Researcher: The target is a STAS domain-containing protein from Geobacteraceae.

Target sequence: MTEIVFVNDNHITFQGSCSREEAAELHRALVCRLTELVERKAEQAELDLRQVDRIDACGCQLLALFLEDLRRHGITPAACQLGPELAAQVSLLGFSETFSVLPSL

Starting binder: MLERALKEFLDRAGDISPELAEVLERMWDEQVRANGPSSPEDASEEIWFDFFLDIADYVDEEARNSPNDPERRLFVRLMREFRAFFPLVRRALS

Modeller: All structures and binding outcomes here are computed, not measured.

Researcher: How does predicted affinity change with leucine in place of the binder's Phe49 and glutamine in place of its Asp54?

Modeller: It falls sharply, and the mutant has no reliable placement on the target. In the starting design, Phe49 on helix 3 rests against the target's Ala23, Ala24, His27 and Leu62, while Asp54 forms a salt bridge with its Arg20. Leucine offers less surface and glutamine has no charge, so either could be responsible.

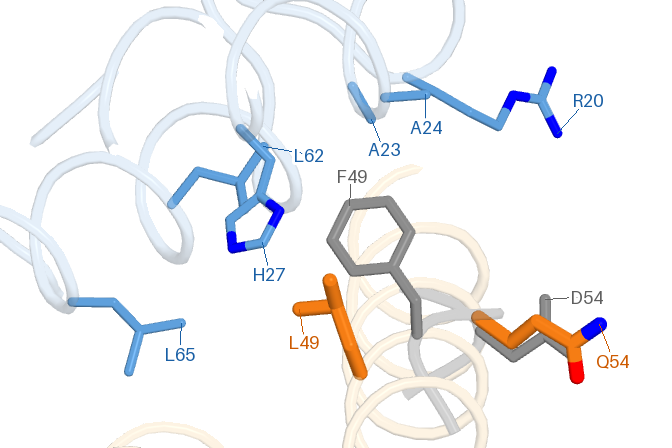
Leucine in place of Phe49 and glutamine in place of Asp54 near the target's Arg20, Ala23, His27 and Leu62, with old side chains gray, new ones orange and target residues blue. Here and below, any dashes link polar atoms that lie close in one sampled model; only those that persist from model to model count as bonds in the text.

Researcher: Does leucine in place of Pro67, with glutamate in place of Arg83, weaken binding?

Modeller: Yes, predicted binding is far weaker, with no dependable pose. Pro67, in a loop, only grazes the target's Leu92. Arg83, on helix 4, hydrogen-bonds to the target's Gln61 and pairs with its Glu68. Glutamate would face a like charge there, a plausible cause, though the loop mutation may contribute.

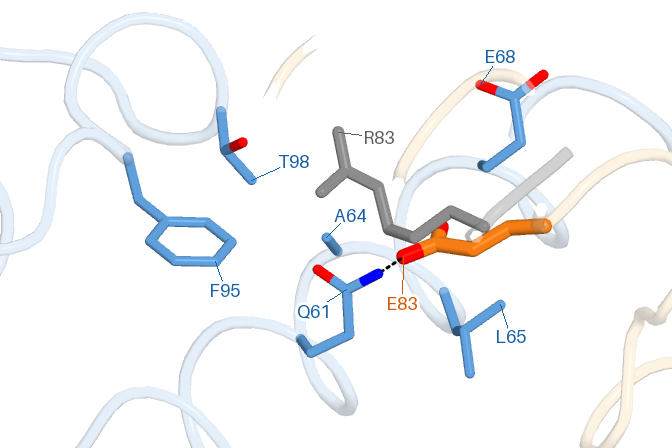
Glutamate in place of Arg83, near the target's Gln61, Ala64 and Glu68.

Researcher: Explain what glutamate in place of Asp54 and leucine in place of Ala56 do to binding.

Modeller: They are predicted to impair it severely, leaving the complex uncertain. Glutamate keeps the charge that pairs with the target's Arg20 but reaches farther. Leucine adds bulk where Ala56 meets the target's Ala57 and Cys58. This mutant cannot separate the two effects.

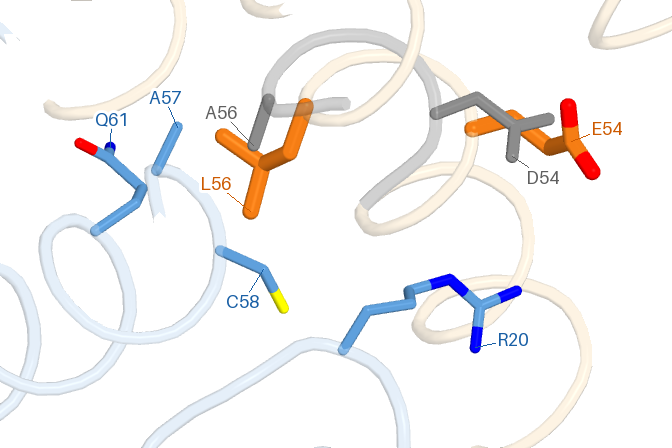
Glutamate in place of Asp54 and leucine in place of Ala56, near the target's Arg20, Ala57 and Cys58.

Researcher: Is the mutant with phenylalanine in place of Trp48 predicted to be the better binder?

Modeller: No, it is predicted to be far worse and finds no convincing pose. Trp48, on helix 3, has no consistent contact with the target, so contacts don't explain this. It may support the binder's own fold.

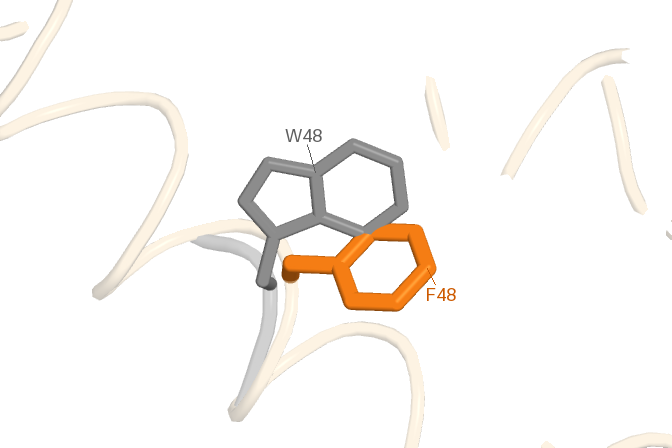
Phenylalanine in place of Trp48, with no target residue close enough to show.

Researcher: Is lysine in place of Arg83, with histidine in place of Arg90, bad news for binding?

Modeller: Yes, the prediction is much worse. Lys83 gives up the target's Gln61 and Glu68 for Phe95 and the backbone of Gly94. On the same helix, His90 touches the target's Leu65 and hydrogen-bonds to Asp69, where arginine makes a salt bridge. The binder's Arg91 picks up Glu68, but its Asp54 loses Arg20. The whole binder seems to shift, so keeping a positive charge at 83 is not enough in this pair.

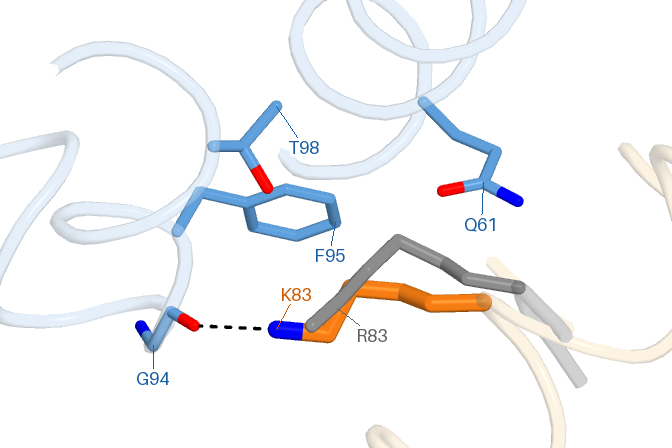
Lysine in place of Arg83 near the target's Gln61, Gly94 and Phe95, with the old binder overlaid on the new pose.

Researcher: Do alanine in place of Glu22 and arginine in place of Pro87 impair binding?

Modeller: No, predicted binding improves, and this mutant becomes the running best. Position 22, on helix 2, makes no lasting target contact either way. Pro87 simply leans on the target's Arg72, whereas Arg87 also forms salt bridges with its Glu68 and Asp69. The binder's Arg90 now reaches Leu65 and sits clear of that target arginine. Matching the acidic patch probably helps, as may removing a proline from helix 4, but neither mutation is isolated.

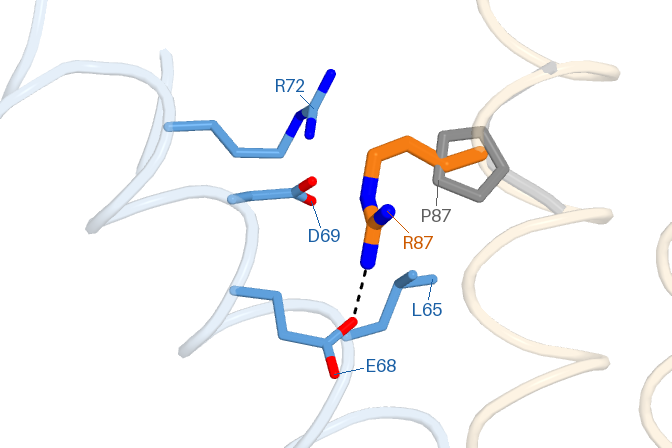
Arginine in place of Pro87, near the target's Glu68, Asp69 and Arg72.

Researcher: What happens to predicted affinity with arginine in place of Asp50?

Modeller: It holds about steady, so the running best stays. Asp50, on helix 3, just brushes the target's Arg20. Arginine brings a like charge near it, apparently tolerated at this marginal contact.

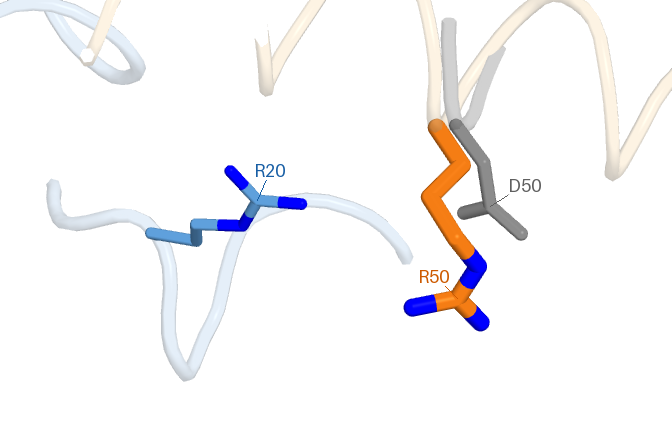
Arginine in place of Asp50, near the target's Arg20.

Researcher: Does threonine in place of Ala56, with glutamate in place of Asp60, weaken binding?

Modeller: Yes, in the prediction it does. Thr56 keeps the target's Ala57 and Cys58 and adds Gln61, while Glu60, also on helix 3, touches Ala57 and Leu93 as aspartate does. Farther away, the binder's Arg87 loses its salt bridge to Asp69. That may be the cost, but it can't be assigned to either mutation.

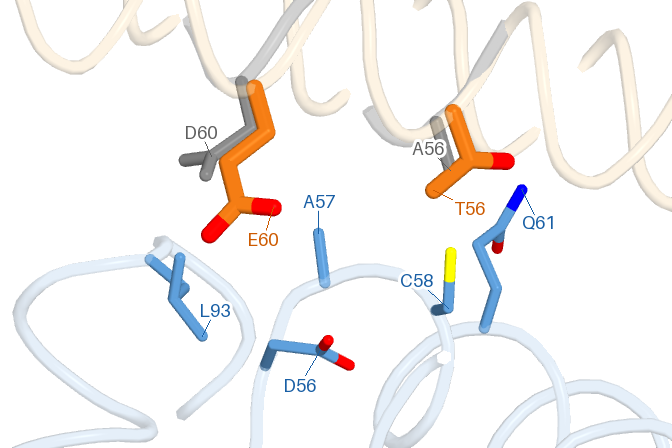
Threonine in place of Ala56 and glutamate in place of Asp60, near the target's Ala57, Cys58, Gln61 and Leu93.

Researcher: What does glutamate in place of Asp60 do alone?

Modeller: It leaves predicted binding essentially unchanged and is not kept. Glu60 retains the target's Ala57 and Leu93 and hydrogen-bonds to the Ala57 backbone, but lies against the like-charged Asp56 of the target. Those effects may cancel.

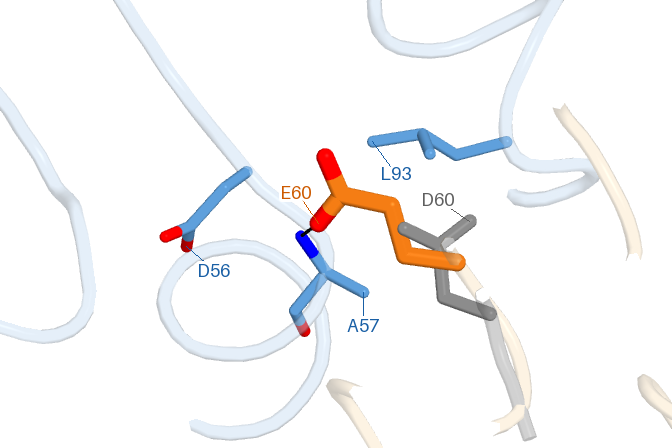
Glutamate in place of Asp60, near the target's Asp56, Ala57 and Leu93.

Researcher: Is the binder better with glutamate in place of Leu53 and leucine in place of Val76?

Modeller: No, it is predicted to be much worse, with no trustworthy docking. Leu53, on helix 3, nestles among the target's Arg20, Ala23 and Cys58, and partly burying a charge there could be costly. Val76, on helix 4, meets the target's Gly94, where a larger leucine might also crowd the fit.

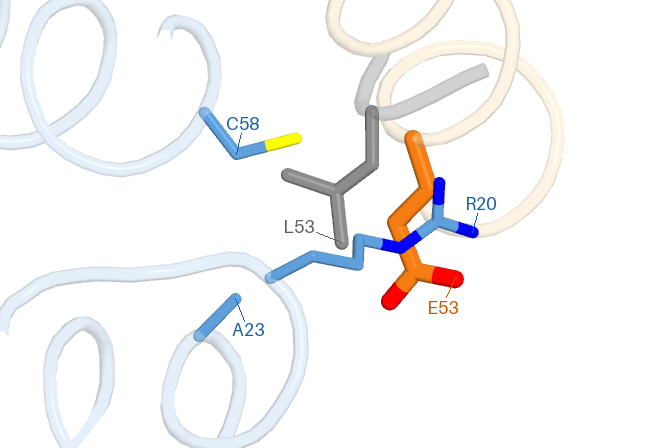
Glutamate in place of Leu53 near the target's Arg20, Ala23 and Cys58, with the mutant overlaid on the earlier pose.

Researcher: Is leucine in place of Arg87 bad news?

Modeller: Yes, predicted binding is weaker. Leucine lies against the target's Leu65, Glu68 and Arg72 but cannot form arginine's salt bridges with Glu68 and Asp69. The binder's Phe52 gains Leu65 as its Arg90 loses it. This single mutation suggests that charge pairing is worth more here than hydrophobic contact.

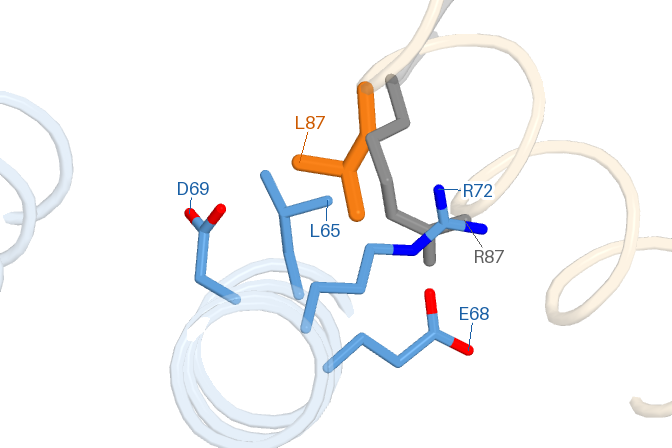
Leucine in place of Arg87, near the target's Leu65, Glu68, Asp69 and Arg72.

Researcher: Does leucine in place of Ala56, on its own, impair binding?

Modeller: No, predicted binding stays about level, and the running best stands. Leucine adds the target's Gln61 to Ala57 and Cys58. The binder's Phe86 and Arg90 gain His27, while Phe49 loses Leu62, Phe52 loses Gln61 and Arg90 loses Leu65, seemingly an even trade. This casts suspicion on Glu54 in the earlier pairing, though that mutant has a different parent.

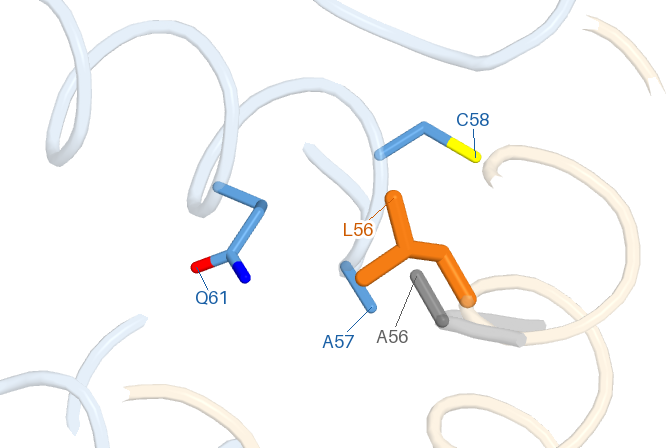
Leucine in place of Ala56, near the target's Ala57, Cys58 and Gln61.

Researcher: Describe the change in predicted affinity with aspartate in place of Phe52 and tryptophan in place of Leu53.

Modeller: It drops steeply, and no credible pose emerges. Phe52 covers the target's Gln61, which a short, charged aspartate would do poorly. Tryptophan may be too large for leucine's spot by Arg20, Ala23 and Cys58. Either could disrupt the fit of helix 3.

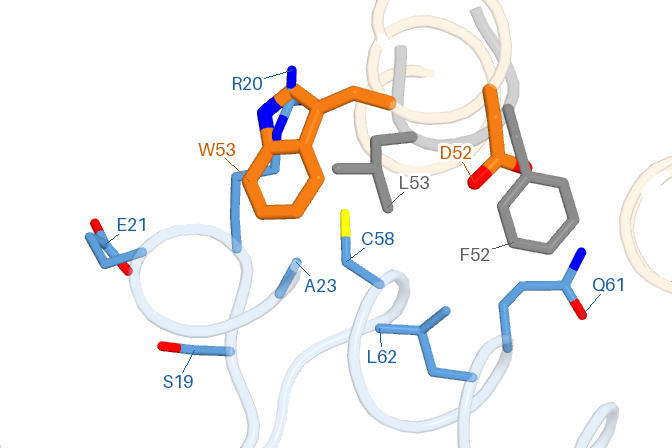
Aspartate in place of Phe52 and tryptophan in place of Leu53 near the target's Arg20, Ala23, Cys58 and Gln61, with the mutant overlaid on the earlier pose.

Researcher: Do phenylalanine in place of Leu53 and alanine in place of Met79 weaken binding?

Modeller: Yes, they are predicted to. Phe53 keeps leucine's partners and reaches the target's Leu62, but the binder's Phe49 loses Ala23, Ala24 and Leu62, as though displaced. On helix 4, Ala79 preserves the backbone hydrogen bond to the target's Gln61 but lacks methionine's side-chain contact with Gln61 and Phe95. Both crowding and lost packing are plausible causes.

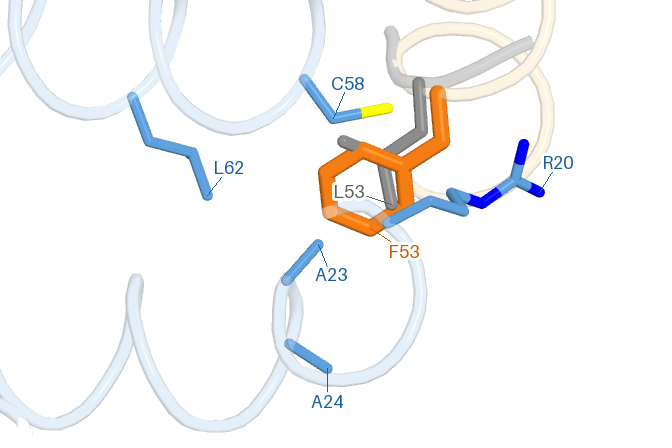
Phenylalanine in place of Leu53, near the target's Arg20, Ala23, Cys58 and Leu62.

Researcher: Explain the effect of tyrosine in place of Phe49 with asparagine in place of Arg87.

Modeller: Predicted binding suffers badly. Tyr49 keeps the target's His27 and Leu62, but trades snug contact with Ala23 and Ala24 for a hydrogen bond to the Ala23 backbone. Asn87 hydrogen-bonds to Glu68 but loses the salt bridges, and the binder's Arg83 no longer nestles against Glu68. The new hydrogen bonds seem poor compensation, though each mutation's share is unknown.

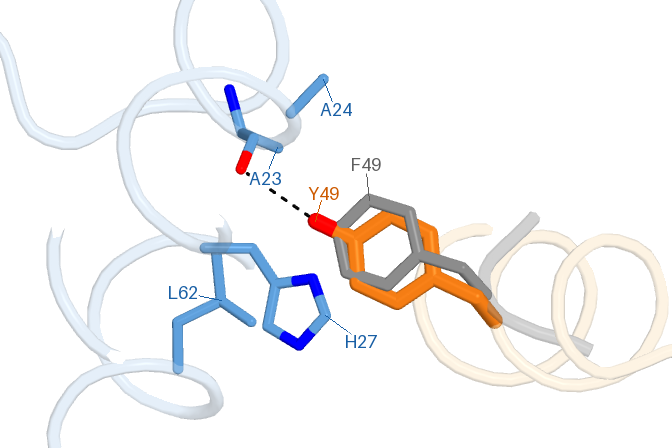
Tyrosine in place of Phe49, near the target's Ala23, Ala24, His27 and Leu62.

Researcher: Is the mutant with only threonine in place of Ala56 the better binder?

Modeller: Yes, it is predicted to be far better and becomes the running best. Thr56 keeps the target's Ala57 and Cys58, and both touches and hydrogen-bonds to Gln61. The binder's Phe75 gains Gly94, and its Asp57 is no longer near the target's Asp56. That hydrogen bond is missing with leucine and when threonine accompanies Glu60, so it plausibly contributes, and the benefit depends on context.

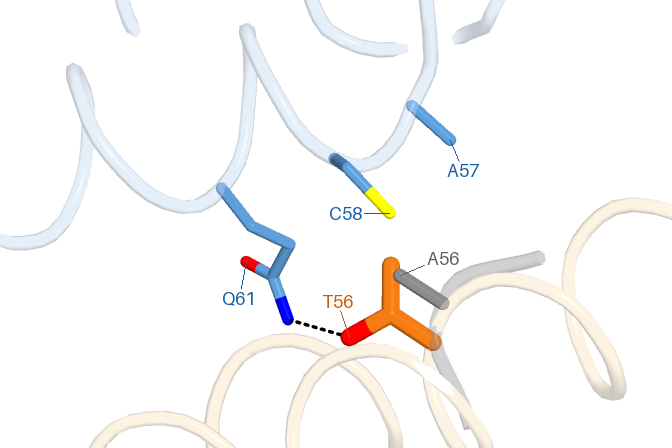
Threonine in place of Ala56, near the target's Ala57, Cys58 and Gln61.

Researcher: Which design is best overall?

Modeller: That last mutant, carrying Ala22, Thr56 and Arg87. It has a confidently modelled interface and is predicted to bind far better than the starting design.

Final binder: MLERALKEFLDRAGDISPELAAVLERMWDEQVRANGPSSPEDASEEIWFDFFLDITDYVDEEARNSPNDPERRLFVRLMREFRAFFRLVRRALS

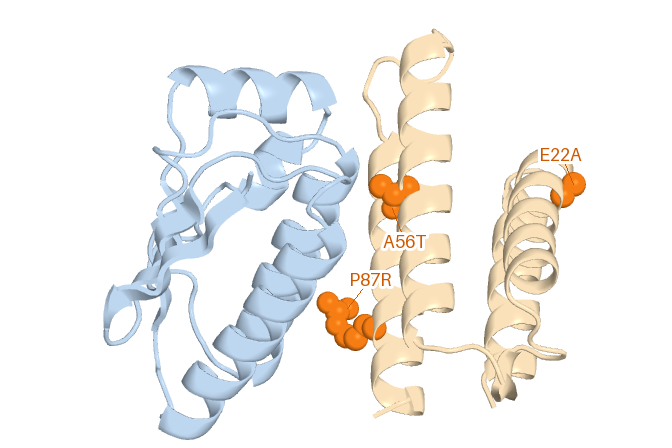
The final complex, with the target pale blue, the binder pale orange and side chains that differ from the start as orange spheres.

Researcher: What does this target want from a binder?

Modeller: On helix 3, the predictions favor phenylalanine at 49 and leucine at 53 against the largely nonpolar surface around the target's Ala23, Cys58 and Leu62. They favor a small hydrogen-bonding threonine at 56 beside the target's Gln61, which the binder's Phe52 and Met79 also cover, and aspartates at 54 and 57 facing its Arg20. On helix 4, they favor arginines at 83, 87 and 90 against the target's Glu68 and Asp69, with Phe75 and Phe86 supplying hydrophobic contact.

They argue against swapping Arg87 for leucine, trading Trp48 for phenylalanine, or combining Thr56 with Glu60. With less certainty, since the evidence comes from paired mutations, they also discourage charge or extra bulk at 53, replacing Phe49, Phe52 or Asp54, shortening Met79, and an acid at 83.